# Fitting a nanobody to a hydrophobic helix ringed with charge

A binder for this site had two kinds of chemistry to satisfy at once. The target, an HTH cro/C1-type domain-containing protein from Labilibaculum, offered a helical face of alanine, leucine and methionine, bordered by charged side chains. Covering such a patch means displacing water, and any charge buried along the way needs a new partner.

Mutations were tried in rounds, each on the best design so far, the incumbent. All structures and effects were computed rather than measured, with outcomes drawn from comparing predicted interfaces.

Target sequence: MQKKFNINDRLGNLKAKEGAALRKAIALMMGRTREHVSRILNAPEGSSKDFPSEVIIRLADFFECNPEDLYNTPPRPINKKELFNVEHD

Starting nanobody: EVQLVESGGGLVQAGGSLRLFCAASGFTISDYPTAWLRQAPGKRREWVALILESGKAFYADSVKDRFTISRDNAKNTVSLQMNSLKPEDTAIYFCARDSDDGSLLWGQGTQVTVSS

Predicted structure:
Amino acid sequence: MQKKFNINDRLGNLKAKEGAALRKAIALMMGRTREHVSRILNAPEGSSKDFPSEVIIRLADFFECNPEDLYNTPPRPINKKELFNVEHD
Amino acid sequence: EVQLVESGGGLVQAGGSLRLFCAASGFTISDYPTAWLRQAPGKRREWVALILESGKAFYADSVKDRFTISRDNAKNTVSLQMNSLKPEDTAIYFCARDSDDGSLLWGQGTQVTVSS
């Protein structure tokens, strides 16, 4: 079954120390355990699990891609109402 | 034994500056990514800044261009320079590190209060 994110694959292509550092960084940015982060990273397509938009933006900057490129199936465009409501992205 | 201790907080007027310090003991600060997070009364803790082992830094959008995270390996500290402070920056600031068991190691926190 396809995963929601390709982030694990991208992290695995880095040097081992750099990949490990970024996994810790995601946990730190979320204020969560690495286990919590791992559950999101391994979420199947269709899952409601997601990262905060701040985390997605920073990962996209690091991998020099667009935020939508981190998803295996590009998410549908976010309308202005969804973007400006106070919710998890 | 392994500890993080924050300092440098205080009361400052809007537009002012403060420098926070995160002192590490029992481990070498440069071997771990370190983050600053903050918590205002009645709000959830939110991430502020992160520095990787490599020295690469990341910032939350709300503090970008106003805050600078840096590391001093000789003093075994991470610092947060906070410029152009706003009342919305009022919070307890914590530094954090990832622990070997996957949980986070936190300091005690230092209070920053920005008056208008």

Numbering runs sequentially along each chain, with no antibody scheme. At the start, the binder gathered Pro33 and Ala35 of CDR1, Leu50 of CDR2 and Leu104 of CDR3 around target Leu28. On one side, CDR3 held target Arg34 through backbone hydrogen bonds and a salt bridge from Asp98. On the other, framework residues Trp47 and Asp61 met target Arg58.

## CDR1 and the helical face

Round 1 combined P33I in CDR1 with K56R in CDR2, and computed binding went up. Like the proline, Ile33 lay against target Lys24 and Leu28, but it also reached Ala21. Arg56 only grazed target Phe62, where the lysine had had no lasting contact, and binder Asp98 lost its packing against target Arg34. Wider coverage of the helix is a plausible reason for the gain, though neither mutation was tested alone. Both were carried forward.

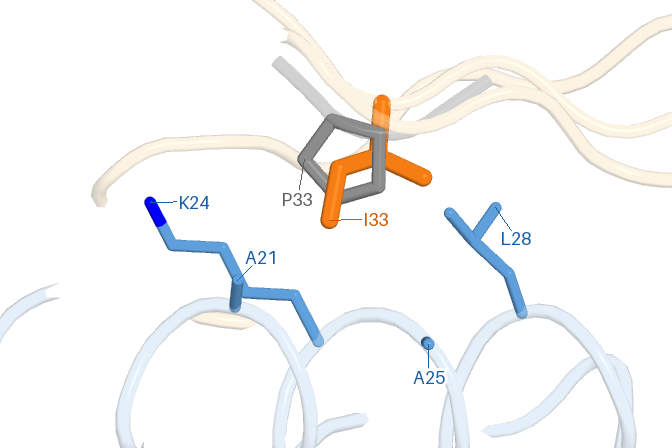
P33I, with the old side chain in gray, the new one in orange, and target Ala21, Lys24, Ala25 and Leu28 in blue. In every panel, a dashed line is a polar contact in that particular model; some don't hold up in repeat predictions, and the text doesn't count them.

## CDR3 and the loop after the helix

In round 2, the CDR3 pair D100F and S103R was computed to be unfavorable. Phe100 kept the backbone hydrogen bond to target Arg34, while Arg103 gave up the serine's faint contact with target Thr33. Nearby, binder Gly102 lost its bond to Arg34, and Leu104 left target Gly31 and Arg32. Binder Phe58 gained contact with target Met29, apparently too little to offset a loosened CDR3.

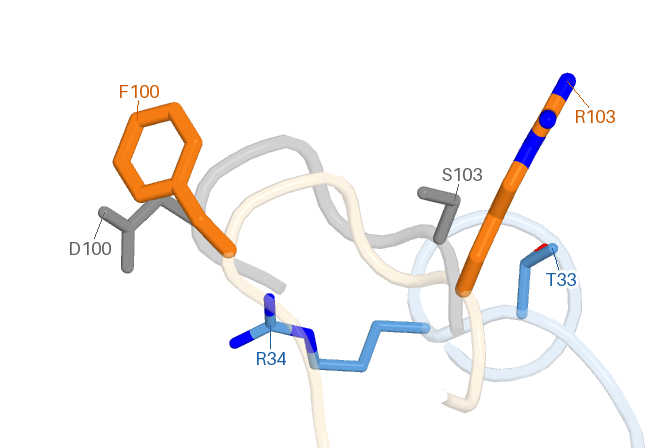
D100F and S103R beside target Thr33 and Arg34.

Round 3 tried A35S and L104N, and the modelled interaction got much weaker. Both original residues had touched target Leu28, with Leu104 also covering Gly31 and Arg32. The variant could not be placed reliably on the target. Polar groups may have been costly to bury against a leucine, but the two effects could not be separated.

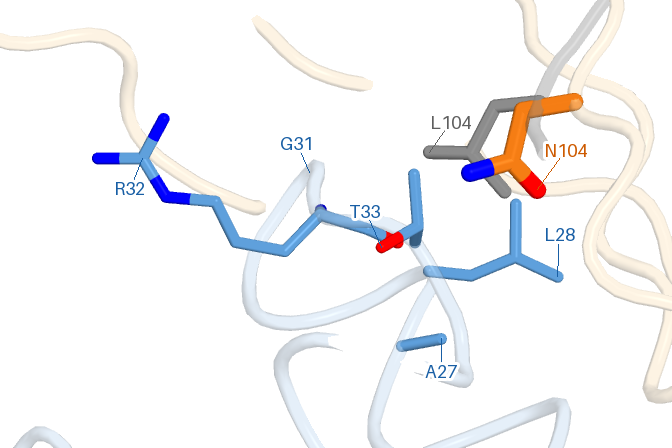
L104N laid onto the incumbent's pose, near target Leu28, Gly31 and Arg32.

With T34M and L104W in round 4, computed binding went down. Thr34 in CDR1 had only brushed target Leu28, whereas Leu104 had rested against it. The prediction gave no dependable arrangement for the new side chains. Tryptophan is hydrophobic, but its broad, rigid ring may have been a poor fit for the leucine's space.

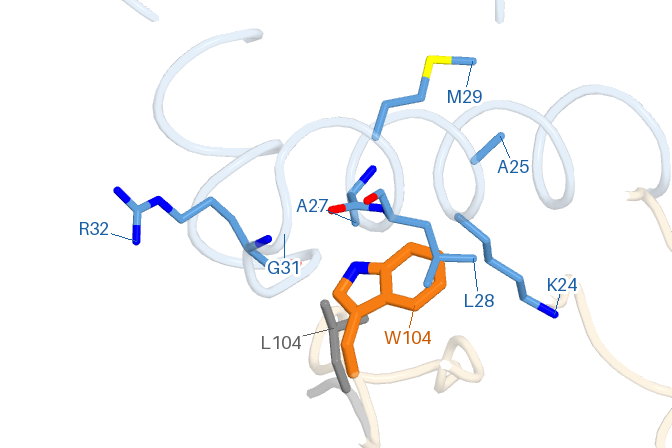
L104W superimposed on the incumbent's pose, with target residues including Ala27, Leu28, Gly31 and Arg32.

Round 5 paired Y59S in CDR2 with G102H in CDR3 and was predicted to be strongly deleterious. Tyr59 had made a backbone hydrogen bond with target Arg58, and Gly102 had bonded main chain to main chain with target Arg34. The new complex was too uncertain to read. Glycine allows backbone angles that other residues resist, so replacing it may have distorted the loop.

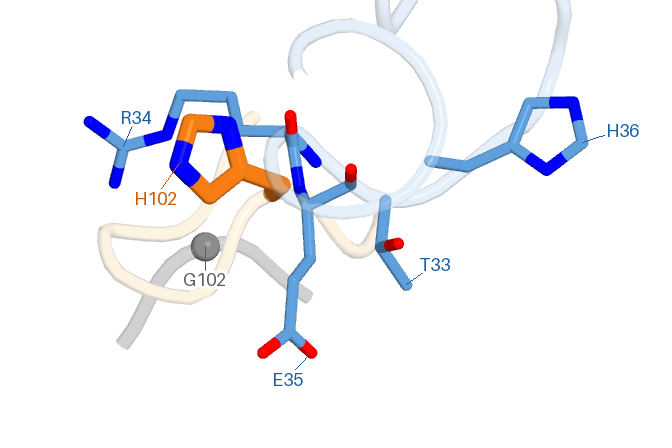
G102H laid onto the incumbent's pose, beside target Thr33, Arg34, Glu35 and His36.

Round 6 introduced S99D and L104F, both in CDR3, and the modelled interaction got weaker. Asp99 merely skimmed target Arg34, losing the serine's backbone hydrogen bond, and Phe104 kept target Leu28 but not Gly31 or Arg32. Binder Gly102 and Trp106 also lost their holds on Arg34 and Gly31, respectively. Binder Ile33 gained target Ala25 and Phe58 gained Met29, suggesting a poor trade of loop contacts for helix contacts.

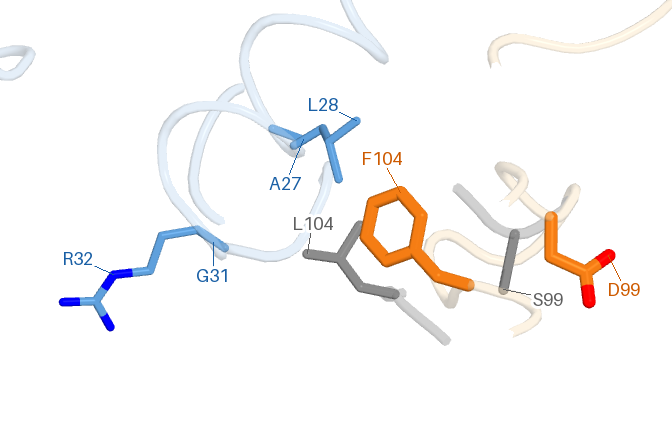
L104F and S99D, with target Ala27, Leu28, Gly31 and Arg32.

## Along the helix from Ala21 to Leu28

Round 7 brought L52F in CDR2 and S99R in CDR3, and computed binding went up sharply. Leu52 had hardly reached target Ala25, while Phe52 lay across both Ala21 and Ala25. Alanines leave a low, nonpolar stretch on a helix that can suit a flat ring. Arg99 kept the serine's backbone hydrogen bond to target Arg34, and binder Leu50 lost contact with target Met29. The ring offers the more visible explanation, but the arginine may have contributed. Both joined the incumbent.

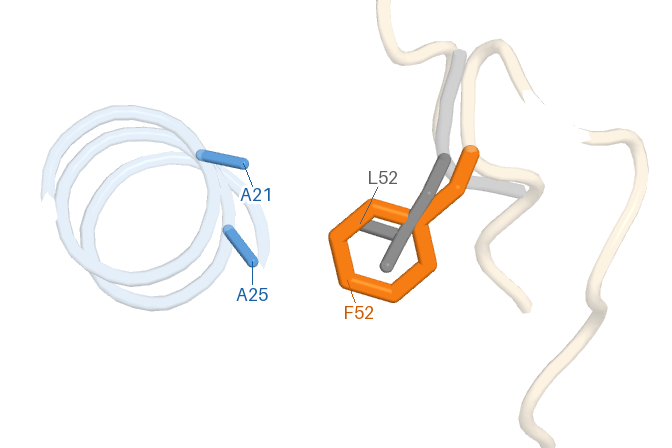
L52F beside target Ala21 and Ala25.

A35D and L104D, in round 8, were computed to be highly unfavorable. Two nonpolar neighbors of target Leu28 became acids, and no trustworthy complex emerged. A leucine cannot replace the water that a carboxylate sheds on burial, so the likely problem resembled that of round 3.

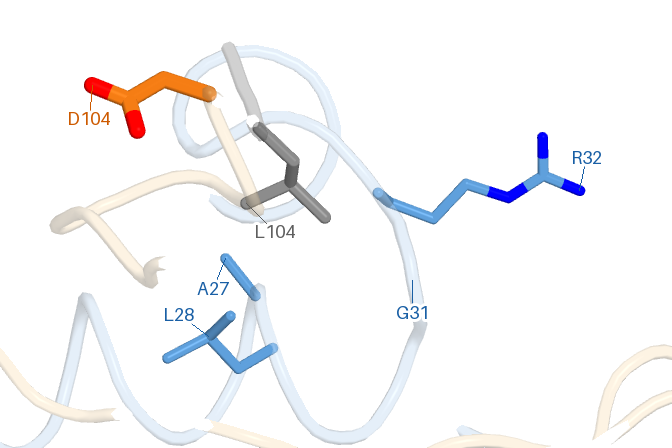
L104D placed in the incumbent's pose, near target Ala27, Leu28, Gly31 and Arg32.

## Around target Arg34 and out to the rim

Round 9 tested D100P alone, which was predicted to be neutral. Proline preserved the backbone hydrogen bond to target Arg34, suggesting that the aspartate's charge mattered little here. The incumbent kept Asp100.

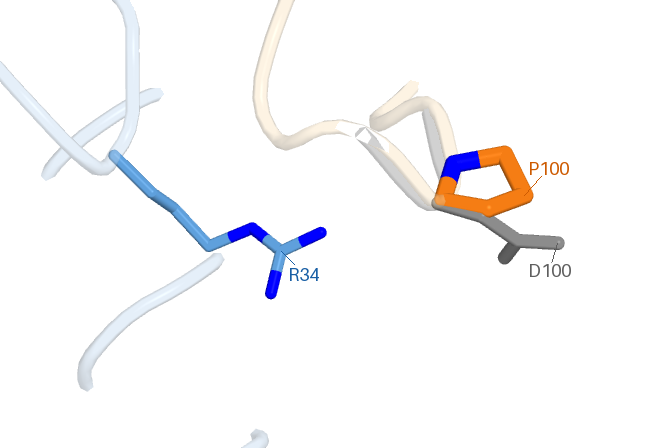
D100P next to target Arg34.

Round 10 tested D98Q alone, and computed binding went down steeply. Asp98 had nestled against target Lys24 and Arg34 and formed a salt bridge with the latter. With glutamine, which is longer and uncharged, the binder found no convincing position. Either difference could have upset the pairing.

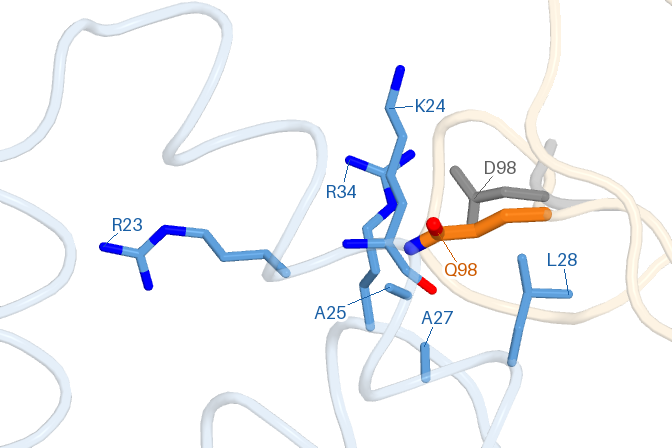
D98Q laid onto the incumbent's pose, among target residues including Lys24, Leu28 and Arg34.

The CDR1 mutation S30G in round 11 left the modelled interaction essentially unchanged. Neither serine nor glycine made lasting contact with the target, as expected for a position outside the interface. It was not retained.

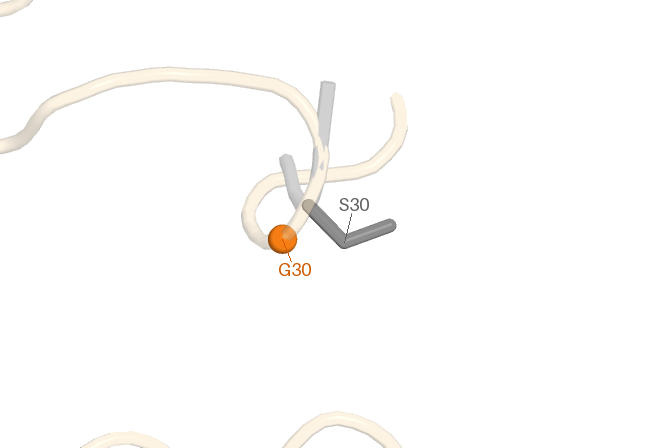
S30G, with no target residue close enough to be drawn.

Round 12 combined D98E with S103L and was predicted to be severely deleterious. Glu98 kept the contacts with target Lys24 and Arg34, salt bridge included, and Leu103 settled against target Thr33, which the serine had only grazed. The visible loss was between binder Leu104 and target Leu28. The larger side chains may have displaced CDR3, though the contacts hardly explain so large a drop.

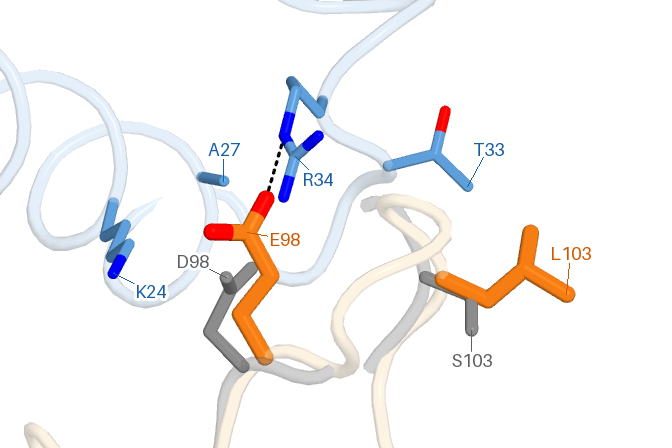
D98E and S103L with target Lys24, Ala27, Thr33 and Arg34.

After A96R and G102L in round 13, the modelled interaction got far weaker. Ala96, at the base of CDR3, had sat just within reach of target Leu28, and Gly102 had bonded to the backbone of target Arg34. The variant's placement was uncertain, so crowding at these formerly small residues is only an inference.

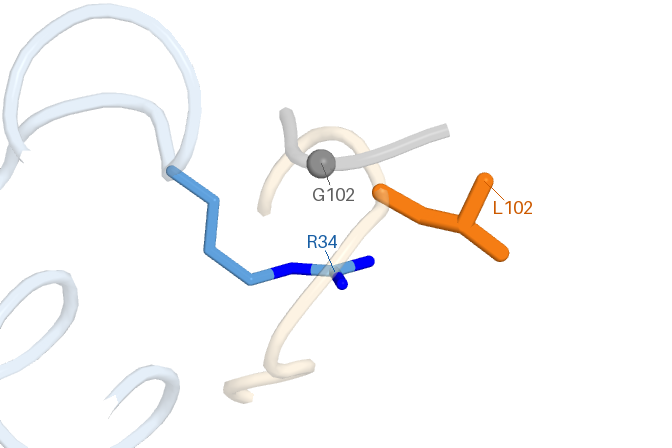
G102L superimposed on the incumbent's pose, beside target Arg34.

## The central patch and its CDR3 border

Round 14 made the single CDR2 mutation L50E, and computed binding went down. Glu50 touched target Ala25 just as the leucine had, so no lost contact explained the result. More likely, a charge was unwelcome against this nonpolar part of the helix.

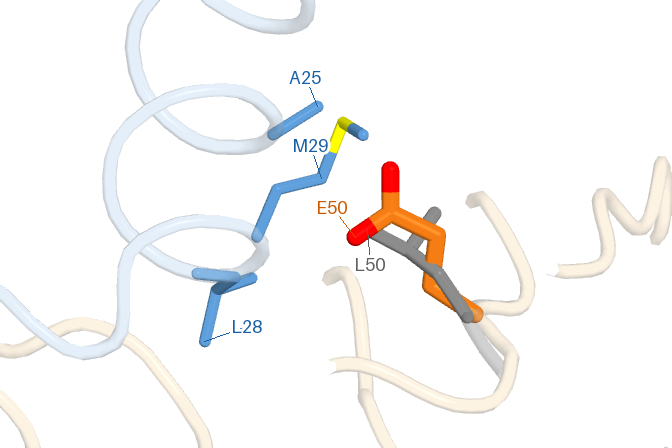
L50E facing target Ala25, Leu28 and Met29.

In round 15, D98N and D101E were computed to be very unfavorable. Asp101 had been only marginally in touch with target Arg34, whereas Asp98 had supplied the salt bridge. No reliable arrangement was predicted for the variant. Asparagine keeps roughly the shape of aspartate without its charge, which points to the lost ion pair, although Glu101 could share the blame.

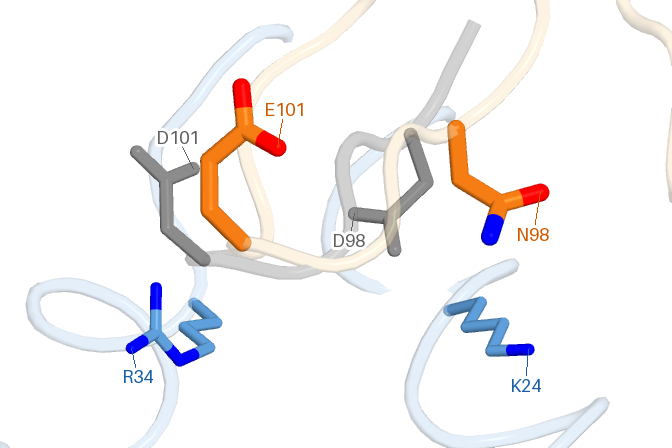
D98N and D101E near target Lys24 and Arg34.

Round 16 tried A35I with G102A, and computed binding went down a long way. Ala35 had touched target Leu28 and Gly102 had bonded to target Arg34, but their replacements could not be located with confidence. Since neither added polarity, extra bulk or lost backbone freedom seems the likelier cause.

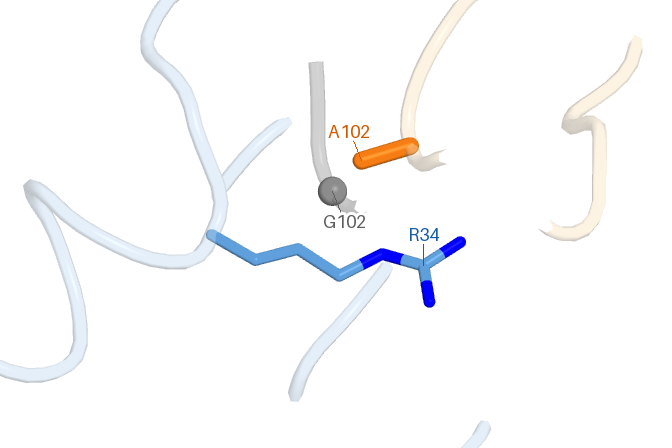
G102A beside target Arg34.

## The flanks at target Arg58 and Thr33

Round 17 introduced F58M in CDR2, which was predicted to be beneficial. The incumbent's Phe58 had had no stable partner, whereas Met58 leaned against target Arg58. A flexible methionine can follow the hydrocarbon stem of an arginine, and this seemingly outweighed the loss of binder Tyr59's backbone hydrogen bond to the same residue. The mutation was kept.

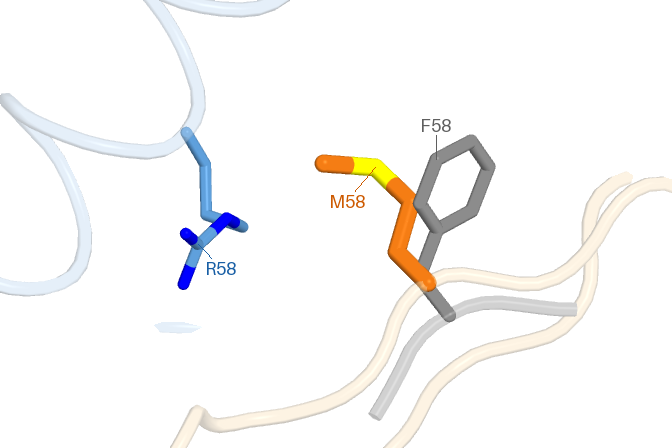
The binder's F58M next to target Arg58.

Round 18 paired D100P with S103T, and computed binding stayed about level. Pro100 again maintained the backbone hydrogen bond to target Arg34, and Thr103 touched target Thr33 as lightly as serine had. A new contact between binder Ala60 and target Glu54 brought no clear advantage, and the incumbent stood.

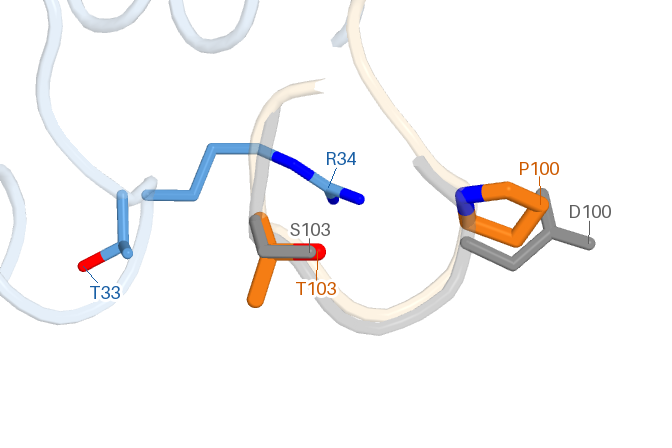
D100P and S103T with target Thr33 and Arg34.

## The whole interface

The best design came from round 17 and carried P33I, L52F, K56R, F58M and S99R. Its modelled interaction was much stronger than that of the starting nanobody, and its interface was predicted with confidence.

Final nanobody: EVQLVESGGGLVQAGGSLRLFCAASGFTISDYITAWLRQAPGKRREWVALIFESGRAMYADSVKDRFTISRDNAKNTVSLQMNSLKPEDTAIYFCARDRDDGSLLWGQGTQVTVSS

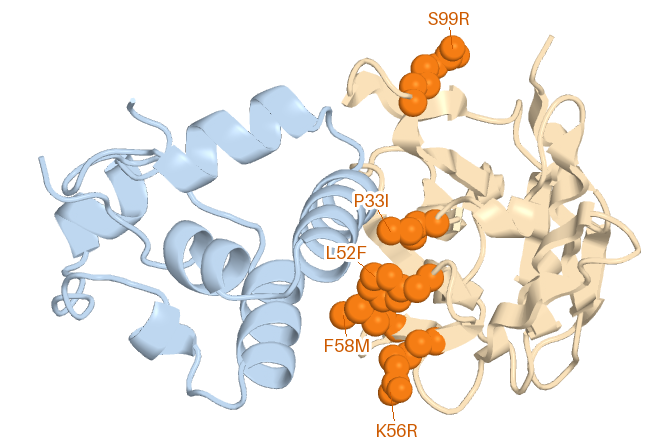
The final complex, with the target in pale blue, the binder in pale orange and the side chains that differ from the start as orange spheres.

On the target helix, the predictions favored close nonpolar coverage from Ala21 to Met29. The binder supplied it with a branched Ile33, an aromatic Phe52, a small Ala35 and leucines at 50 and 104, the latter also reaching target Gly31 and Arg32. Apart from position 50, this evidence came from paired mutations, so the individual preferences remain tentative.

At the charged borders, they favored a short acid, Asp98, against target Lys24 and Arg34, with backbone hydrogen bonds to Arg34 from binder positions 99, 100 and 102. Position 99 accepted arginine and 100 accepted proline, while every variant lacking Gly102 fared much worse. Target Arg58 was best served by a flexible Met58, alongside the packing of Trp47 and the salt bridge of Asp61, two framework residues that were never varied.

The predictions argued against polar or charged side chains on the hydrophobic patch, against neutralizing or lengthening binder Asp98, and against extra bulk at binder positions 35, 102 and 104. They favored extending nonpolar contact at the edges of the site while leaving CDR3's hold on target Arg34 in place.